The site on this DUF3284 domain-containing protein posed a mixed chemical problem. Acidic and basic side chains lay among nonpolar ones across its strands, helices and loops, so a binder had to cover hydrophobic surface without burying charges or backbone polar groups unpaired. The binder was an antibody Fv. Every structure and every verdict on binding came from computation, not measurement.

Target sequence: MNTFKTEVLLKYSAKDIFNIFTKSARLNFPNFNEKKAVGTFVQQKNNKRFKVEITNFEKNRVYEIKTSNKRESTITRYELVHIDLENTKLIFIESESKRNIFGKINSALVRVLFGKRQPEEFNKFIKKLEMELENNSVNL

Starting Fv: VH: EVQLQQSGAELVKPGASVKLSCKASGYTITIRAFYWVKQRPGQGPEWIGEIRTSTGRAKFNEKFKSKATLTVDKSSSTAYIQLSSLTSEDSAVYYCSSENPYDPSERGLAYWGQGTTLTVSS VL: DVVMTQTPKFLLVSAGDRVTITCKASQSVYSQLAWYQQKPGQSPKLLIYYASNRFTGVPDRFTGSGYGTDFTFTISAVQAEDLAVYFCQQLNSLSITFGGGTKLEIK

In silico complex, binder last:
Amino acid sequence: MNTFKTEVLLKYSAKDIFNIFTKSARLNFPNFNEKKAVGTFVQQKNNKRFKVEITNFEKNRVYEIKTSNKRESTITRYELVHIDLENTKLIFIESESKRNIFGKINSALVRVLFGKRQPEEFNKFIKKLEMELENNSVNL
Amino acid sequence: EVQLQQSGAELVKPGASVKLSCKASGYTITIRAFYWVKQRPGQGPEWIGEIRTSTGRAKFNEKFKSKATLTVDKSSSTAYIQLSSLTSEDSAVYYCSSENPYDPSERGLAYWGQGTTLTVSS
Amino acid sequence: DVVMTQTPKFLLVSAGDRVTITCKASQSVYSQLAWYQQKPGQSPKLLIYYASNRFTGVPDRFTGSGYGTDFTFTISAVQAEDLAVYFCQQLNSLSITFGGGTKLEIK
């Protein structure tokens, strides 16, 4: 199992950050219902081998998705740790697991929402997140 | 091109208080937070604290909690630090700084004032 | 507080030399590390943010790398104008801390 974990202090409330996750979920999952989010899923059209599913959705605290096929899965988890009204720690955890007990490692998993996570890719994600948070601030 | 203009040098006696200013200009969006940094000659910088412009809420390095008071005037984009009960240990250059207000993802102190020299002398 | 230990404290080099400066954090700061240059009589200038990203206008000879606790700052070919003190800074906690600095002098 391969795990990438990182964190960042964001100068926004947990509520404002989580609203962006909810907006993303609404855009990416056709039948998304915030009150019954866990278990919501979509199949990739081009390769019906991959399923993208919300596996945890705890308002203002956790957003977690699983991208999987018969051989591999990736869990992408966002945790928000409330500090105060203006500050939240975002914890990002991405884990890969293999189901092929008898084979050598053979990665065929294609991630729907993120590419492979490296520090540079996480920084790009944070840039997008903070720009979206600023846009919401302007619109208020 | 954000510019941070700090108030002039101060010469004060031990036990006094002083208030230093930092005015932001040269931009079209609001500075989100002002950071204050102390630097004594030949030493590395020390973070004193920061103040959020929108709320006036400040956070401090524990070392400076009883020494410094931070305020901000949102309408003039001016931040202030008041230093109390001054001793010779407070003699230093005091900087204000900010993150890049045009791209908040550039996490670092992108803009710095010119510094204010404070001398505490008997 | 996260303690930032910076080495070396002093470097004397020739123009064109490669310079390497190290910062070690007392606990993981992930990628939340910045590097600054402070020329004599001037305020600090941001060079690197997120451990490896050059700030706008920073020449390519300045690079940063690292993740977690161990970070490296490199000047690939030092120029006379690079005479300065260099600092690292962590941004992963509410309590910002700086390294002690590295004074770079040119022969």
């Amino acid at each position: 199992m391969n795990t990438f974990k990182t964190e960042v202090l964001l100068k926004y409330s947990a509520k404002d950050i989580f609203n962006i996750f909810t907006k993303s979920a609404r855009l990416n999952f056709p039948n998304f219902n915030e009150k019954k989010a866990v278990g919501t899923f979509v199949q990739q059209k081009n390769n019906k081998r991959f399923k993208v599913e919300i596996t945890n959705f705890e308002k203002n605290r956790v957003y977690e998705i699983k991208t999987s096929n018969k051989r591999e899965s990736t869990i992408t988890r966002y945790e928000l740790v409330h500090i105060d009204l203006e500050n939240t720690k975002l914890i990002f955890i991405e884990s890969e697991s293999k189901r092929n007990i008898f084979g050598k490692i053979n990665s065929a998993l294609v991630r729907v929402l993120f590419g492979k996570r490296q520090p540079e890719e996480f920084n790009k994600f944070i840039k997008k997140l903070e720009m979206e948070l600023e846009n919401n601030s302007v619109n208020l | 091109e954000v510019q941070l203009q700090q108030s002039g040098a101060e010469l004060v006696k031990p036990g006094a208080s002083v208030k230093l200013s930092c005015k932001a200009s040269g931009y079209t969006i609001t500075i989100r937070a002002f950071y204050w940094v102390k630097q004594r000659p030949g030493q590395g910088p020390e973070w004193i604290g920061e103040i959020r412009t929108s709320t006036g809420r400040a956070k401090f390095n524990e070392k400076f909690k009883s020494k410094a008071t931070l305020t901000v005037d949102k309408s003039s984009s001016t931040a202030y630090i008041q230093l109390s009960s001054l001793t010779s240990e407070d003699s230093a250059v005091y900087y204000c700084s900010s993150e890049n207000p045009y791209d908040p993802s550039e996490r670092g102190l992108a803009y710095w004032g010119q510094g204010t020299t404070l001398t505490v002398s008997s | 507080d996260v303690v930032m230990t910076q080495t070396p404290k002093f470097l004397l080099v020739s123009a064109g030399d490669r310079v390497t400066i190290t910062c070690k954090a007392s606990q993981s700061v992930y990628s939340q590390l910045a590097w600054y240059q402070q020329k004599p009589g001037q305020s600090p200038k941001l060079l690197i943010y997120y451990a490896s990203n050059r700030f706008t206008g920073v020449p390519d000879r300045f690079t940063g790398s690292g993740y977690g606790t161990d970070f490296t700052f490199t000047i690939s070919a030092v120029q006379a104008e690079d005479l300065a003190v260099y600092f690292c800074q962590q941004l992963n906690s509410l309590s910002i801390t700086f390294g002690g600095g590295t004074k770079l002098e040119i022969k």

HC and LC mark the binder's heavy and light chains, numbered sequentially rather than by an antibody scheme. Residues without a chain label belong to the target.

## Variant 1: HC D103N + HC R107F

In the starting design, both CDR-H3 residues formed salt bridges, HC D103 with K127 and HC R107 with E130. The arginine also hydrogen-bonded to the L9 backbone. Replacing the pair was predicted to be harmless but no improvement, so the start remained the working design.

HC N103 only grazed K127, while HC F107 lay against V8 and I126, and contacts shifted elsewhere. The new nonpolar packing may have offset the lost polar interactions.

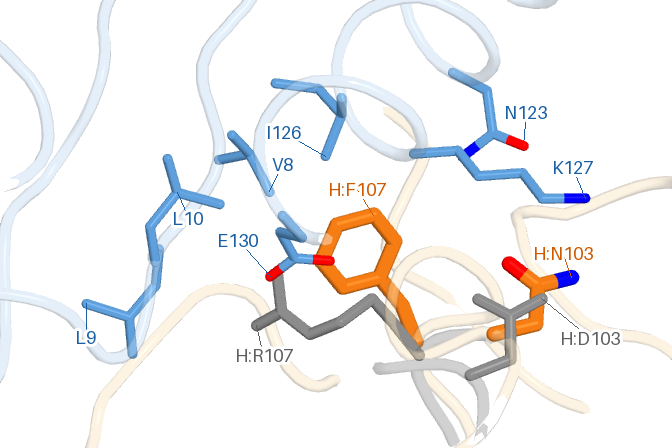
HC D103N + HC R107F near V8, L9, I126, K127 and E130, with old side chains gray, new ones orange and target residues blue. Only one of the repeated predictions is pictured each time, with dashes for its possible hydrogen bonds; only those that persist from model to model count as bonds in the text.

## Variant 2: LC Y30P

LC Y30, in CDR-L1, rested along the strand residues K5, T6 and E7. Proline performed about equally in silico and was not retained.

It touched only E7, but LC Q32 gained a hydrogen bond to the E7 backbone and the LC N92 backbone gained one to K89. The tyrosine's broader contact thus appeared replaceable.

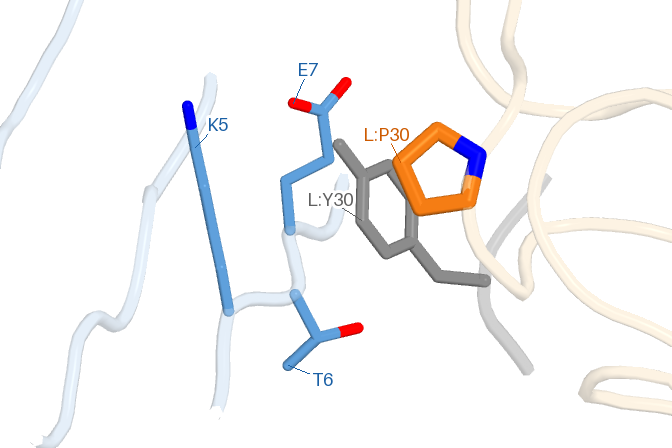
LC Y30P beside K5, T6 and E7.

## Variant 3: HC N100G + HC R107L

HC N100, in CDR-H3, had no consistent target contact, whereas HC R107 engaged E130 and the L9 backbone. This variant underperformed the working design in silico and was dropped.

No reliable binding geometry emerged. Leucine could not supply the arginine's polar interactions, and glycine may have loosened the loop, but their effects could not be separated.

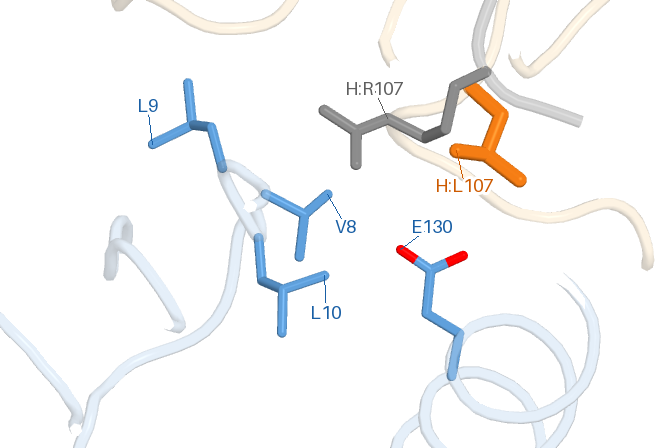
HC R107L with V8, L9, L10 and E130.

## Variant 4: LC Y30P + LC Q32W

Within CDR-L1, LC Y30 covered K5 through E7 and LC Q32 touched V8. The paired replacements were predicted to be helpful, and this became the working design.

LC P30 again contacted E7. LC W32 hydrogen-bonded to the E7 backbone and packed between V8 and the helical F122. Since proline alone had been neutral, tryptophan probably supplied the gain, at least alongside proline. Its indole combines a broad nonpolar face with an NH donor, which suits a strand backbone bordered by hydrophobic side chains.

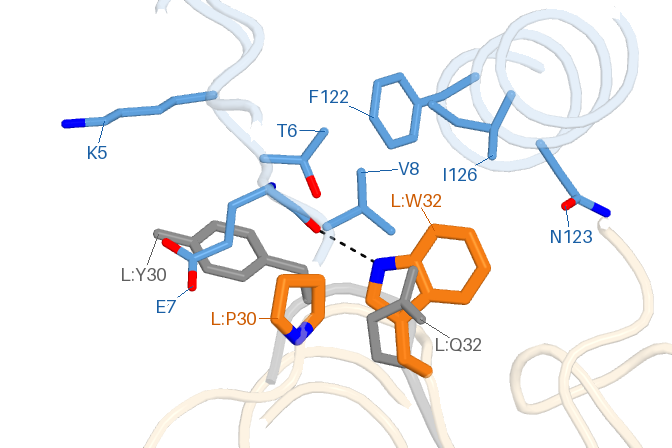
LC Y30P + LC Q32W among K5, T6, E7, V8 and F122.

## Variant 5: HC Y35F + LC S31L

HC Y35, in CDR-H1, hydrogen-bonded to K11, and LC S31, in CDR-L1, scarcely reached P119. Together the replacements were expected to hurt, and neither was kept.

HC F35 lost the hydrogen bond, while LC L31 packed against P119 and N123. The salt bridge from HC D103 to K127 and the contact of LC P30 with E7 also disappeared. Variant 1 had lost the same two polar interactions without penalty, so the cause remained uncertain.

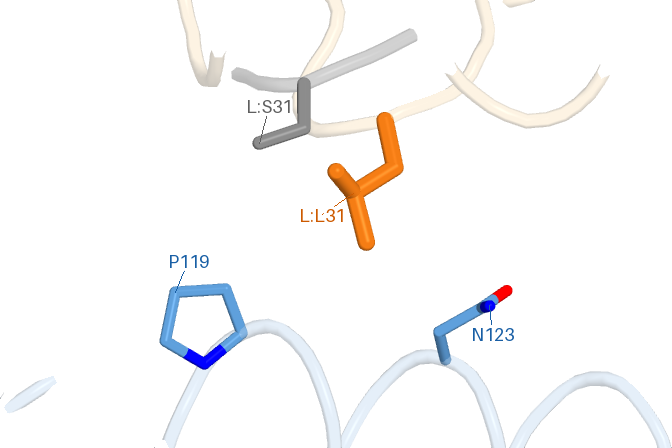
LC S31L next to P119 and N123.

## Variant 6: HC R107E

This replacement reversed the charge of the residue that linked E130 and the L9 backbone. It was predicted to be very harmful and was discarded.

The complex could not be modelled with confidence. A carboxylate facing E130 would probably turn attraction into repulsion, and it could not donate a hydrogen bond to the backbone.

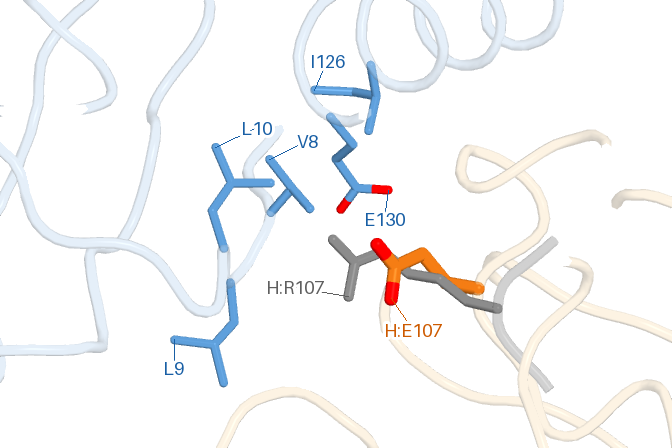
HC R107E with V8, L9, I126 and E130.

## Variant 7: HC R57K + HC S105T

In the working design, HC R57 of CDR-H2 lay against E86 and formed a salt bridge with it, while HC S105 of CDR-H3 touched K127. The variant underperformed severely in silico and was set aside.

It gave no dependable pose. Lysine may have lacked the geometry of the arginine pairing, or the branched threonine may have crowded the helix. Neither replacement was tested alone.

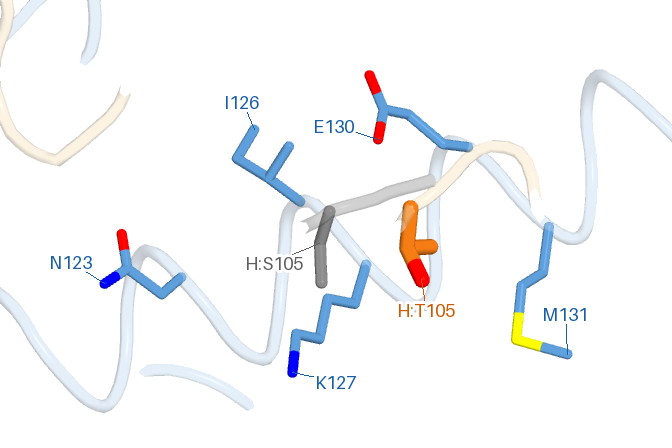
HC S105T near I126, K127, E130 and M131.

## Variant 8: HC D103Q + HC R107Q

HC D103 paired with K127, and HC R107 with E130 and the L9 backbone. Glutamine at both positions was expected to hurt greatly, leaving the working design unchanged.

HC Q103 hydrogen-bonded to N123, while HC Q107 kept the backbone bond and touched V8. Both salt bridges were gone, as were contacts elsewhere with E134, M131 and P119. Variant 1 had tolerated losing these bridges in an earlier background, perhaps because phenylalanine offered nonpolar packing that glutamine could not match.

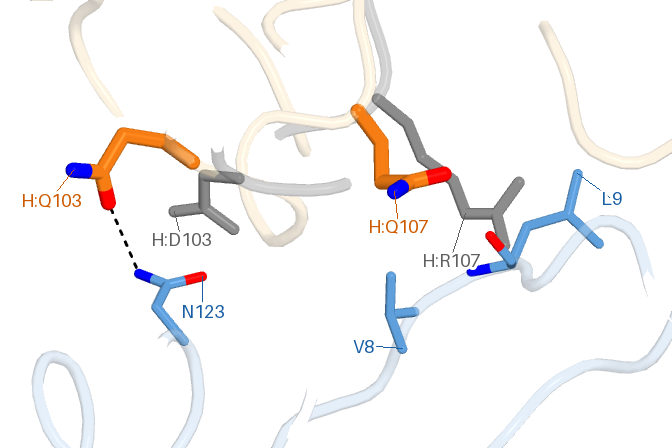
HC D103Q + HC R107Q near V8, L9 and N123, with the old binder superimposed on the new pose.

## Variant 9: LC L94D

LC L94, in CDR-L3, sat against the strand residues L9, I83 and N87. Aspartate was predicted to be strongly harmful and was not adopted.

No trustworthy placement of the binder was obtained. The likely cost was that of stripping water from a charge at a largely nonpolar patch while losing the leucine's packing.

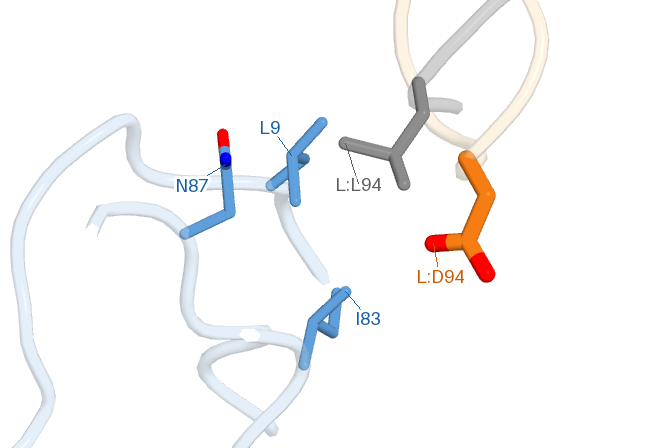
LC L94D with L9, I83 and N87.

## Variant 10: HC S105D

HC S105 rested against K127 on the helix. With aspartate there, the variant underperformed in silico, so serine stayed.

HC D105 still touched K127 but formed no salt bridge, and packing was lost between HC D103 and K127 and between HC P104 and M131. An extra negative charge near E130 and HC D103 may have displaced the loop.

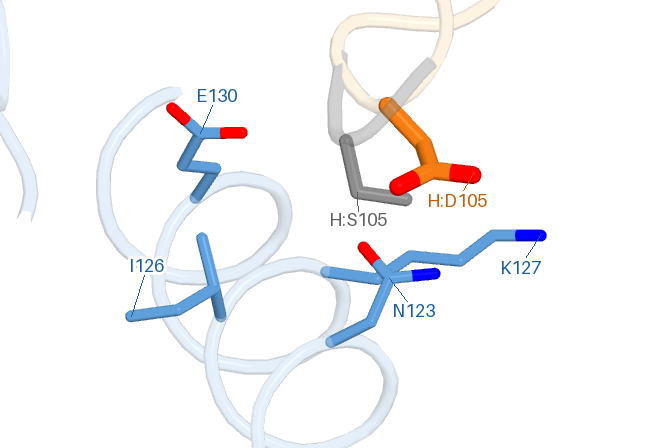
HC S105D beside N123, I126, K127 and E130.

## Variant 11: HC R52H + HC D103Y

HC R52, in CDR-H2, hydrogen-bonded to the K11 backbone, and HC D103 packed and paired with K127. A large loss was predicted: the combination was expected to hurt and was rejected.

The binding mode was unresolved. Histidine may have been too short to reach the backbone, or tyrosine too bulky for its position, but the loss could not be assigned to either.

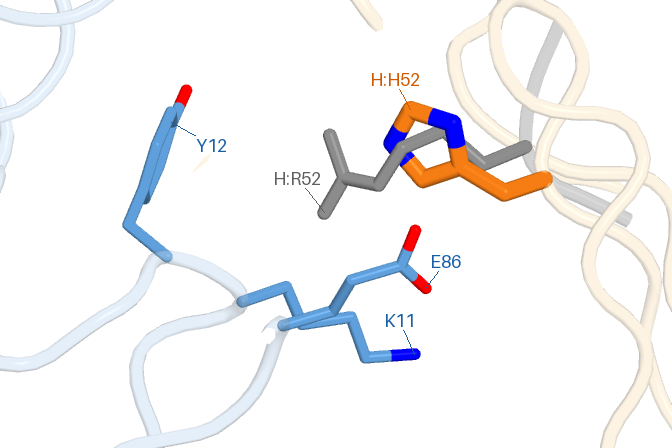
HC R52H near K11, Y12 and E86.

## Variant 12: HC R32K

HC R32, in CDR-H1, lay against the helical E134 and formed a salt bridge with it. Lysine outperformed arginine in silico and entered the working design.

HC K32 preserved those interactions and added a hydrogen bond to Y12, although some CDR-H3 and CDR-L3 contacts lapsed. Its compact charged group may have fitted better between Y12 and E134.

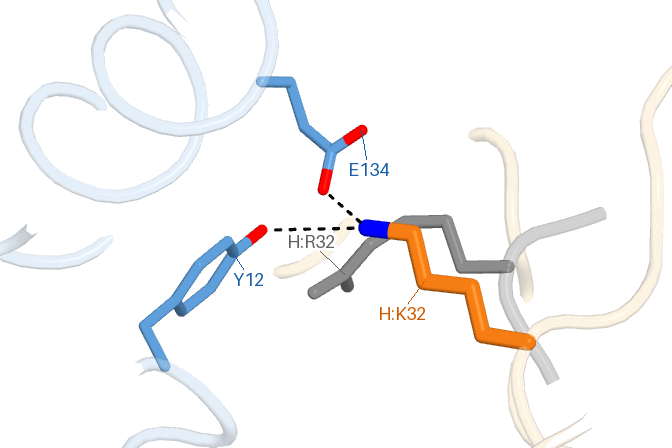
HC R32K with Y12 and E134.

## Variant 13: HC A33Y + LC N92I

HC A33, in CDR-H1, made only marginal contact with K11. LC N92, in CDR-L3, touched and hydrogen-bonded to E7, and its backbone bonded to K89. The replacements were expected to help, and both were carried forward.

HC Y33 packed against K11, and LC I92 against E7 and V8. The hydrogen bonds of LC N92 were lost, as were those from HC Y35 and HC R52 to K11. Added packing apparently outweighed these losses, though each replacement's share was unknown.

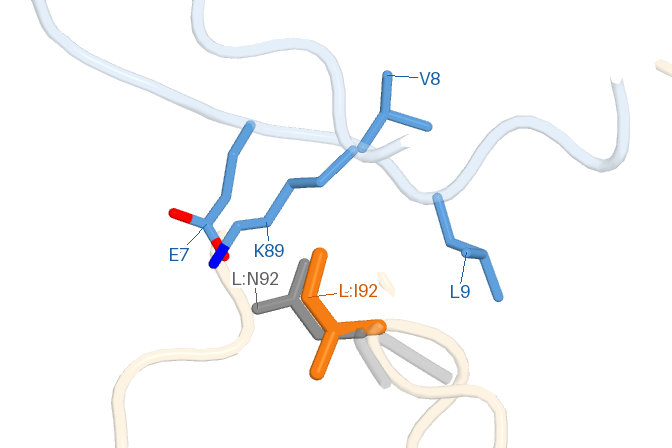
LC N92I among E7, V8, L9 and K89.

## Variant 14: LC I92T

LC I92 covered E7 and V8. Threonine, also branched but smaller and more polar, was predicted to be harmful, and isoleucine was retained.

LC T92 merely brushed L9, and no other contacts changed. This suggested that nonpolar bulk here contributed to predicted binding.

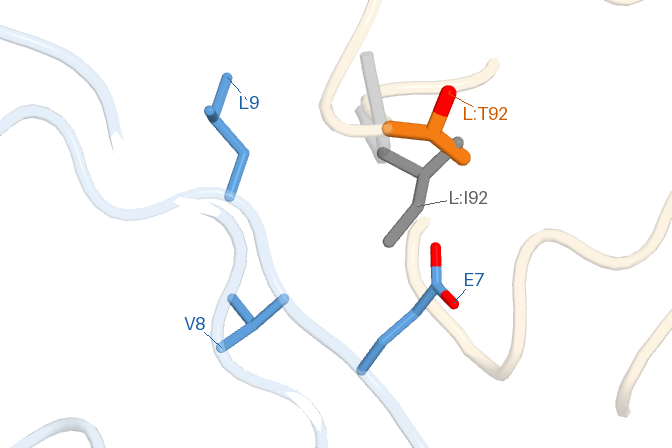
LC I92T beside E7, V8 and L9.

## Variant 15: HC D103L + HC S105G

Both original residues met K127, HC D103 through a salt bridge and HC S105 through packing. The variant roughly matched the working design in silico and did not replace it.

HC L103 made no persistent contact, the HC G105 backbone hydrogen-bonded to E130, and HC K32 lost its packing against E134. The K127 salt bridge either mattered little or was compensated by the backbone bond.

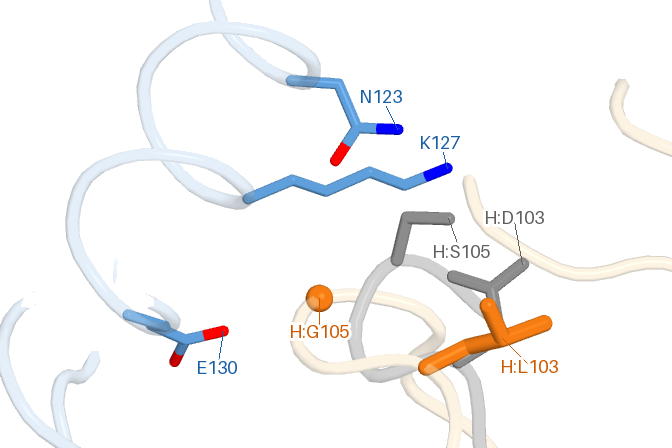
HC D103L + HC S105G near N123, K127 and E130.

## The final design and the target's preferences

The best design was variant 13, which carried HC R32K + HC A33Y + LC Y30P + LC Q32W + LC N92I. It outperformed the start by a wide margin in silico, and its interface was predicted with confidence.

Final Fv: VH: EVQLQQSGAELVKPGASVKLSCKASGYTITIKYFYWVKQRPGQGPEWIGEIRTSTGRAKFNEKFKSKATLTVDKSSSTAYIQLSSLTSEDSAVYYCSSENPYDPSERGLAYWGQGTTLTVSS VL: DVVMTQTPKFLLVSAGDRVTITCKASQSVPSWLAWYQQKPGQSPKLLIYYASNRFTGVPDRFTGSGYGTDFTFTISAVQAEDLAVYFCQQLISLSITFGGGTKLEIK

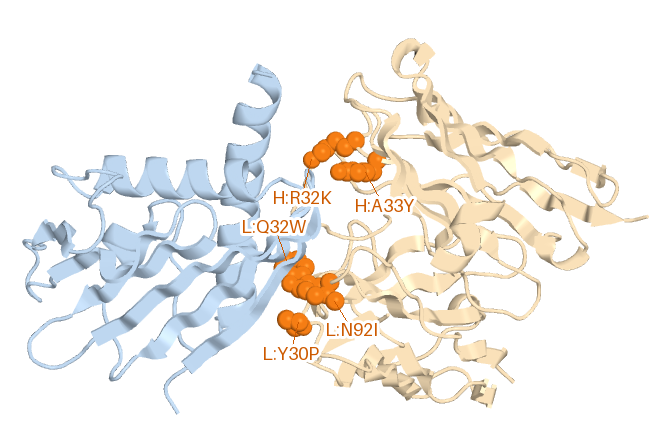
The whole final complex, with the target pale blue, the binder pale orange and side chains that differ from the start as orange spheres.

The predictions favored nonpolar packing by the light chain along the strands: tryptophan at LC 32 against V8, F122 and the E7 backbone, isoleucine at LC 92 over E7 and V8, and leucine at LC 94 against L9 and N87. Proline was tolerated at LC 30. LC Y50 and the framework residue LC Y67 covered P119 but were never varied.

In the heavy chain, they favored complementary charges: lysine at HC 32 for E134 and Y12, and arginine at HC 107 for E130 and the L9 backbone. Phenylalanine was the only alternative tolerated at HC 107, within a paired replacement. HC R57 at E86 and HC Y33 on K11 were supported only by paired replacements, while the salt bridges from HC E50 to K11 and HC K59 to D84 went untested. A small, uncharged residue appeared to suit HC 105, and the charge at HC 103 seemed dispensable.

The predictions argued against acidic side chains at HC 105, HC 107 and LC 94, against threonine in place of isoleucine at LC 92, and against glutamine at HC 103 and HC 107 together.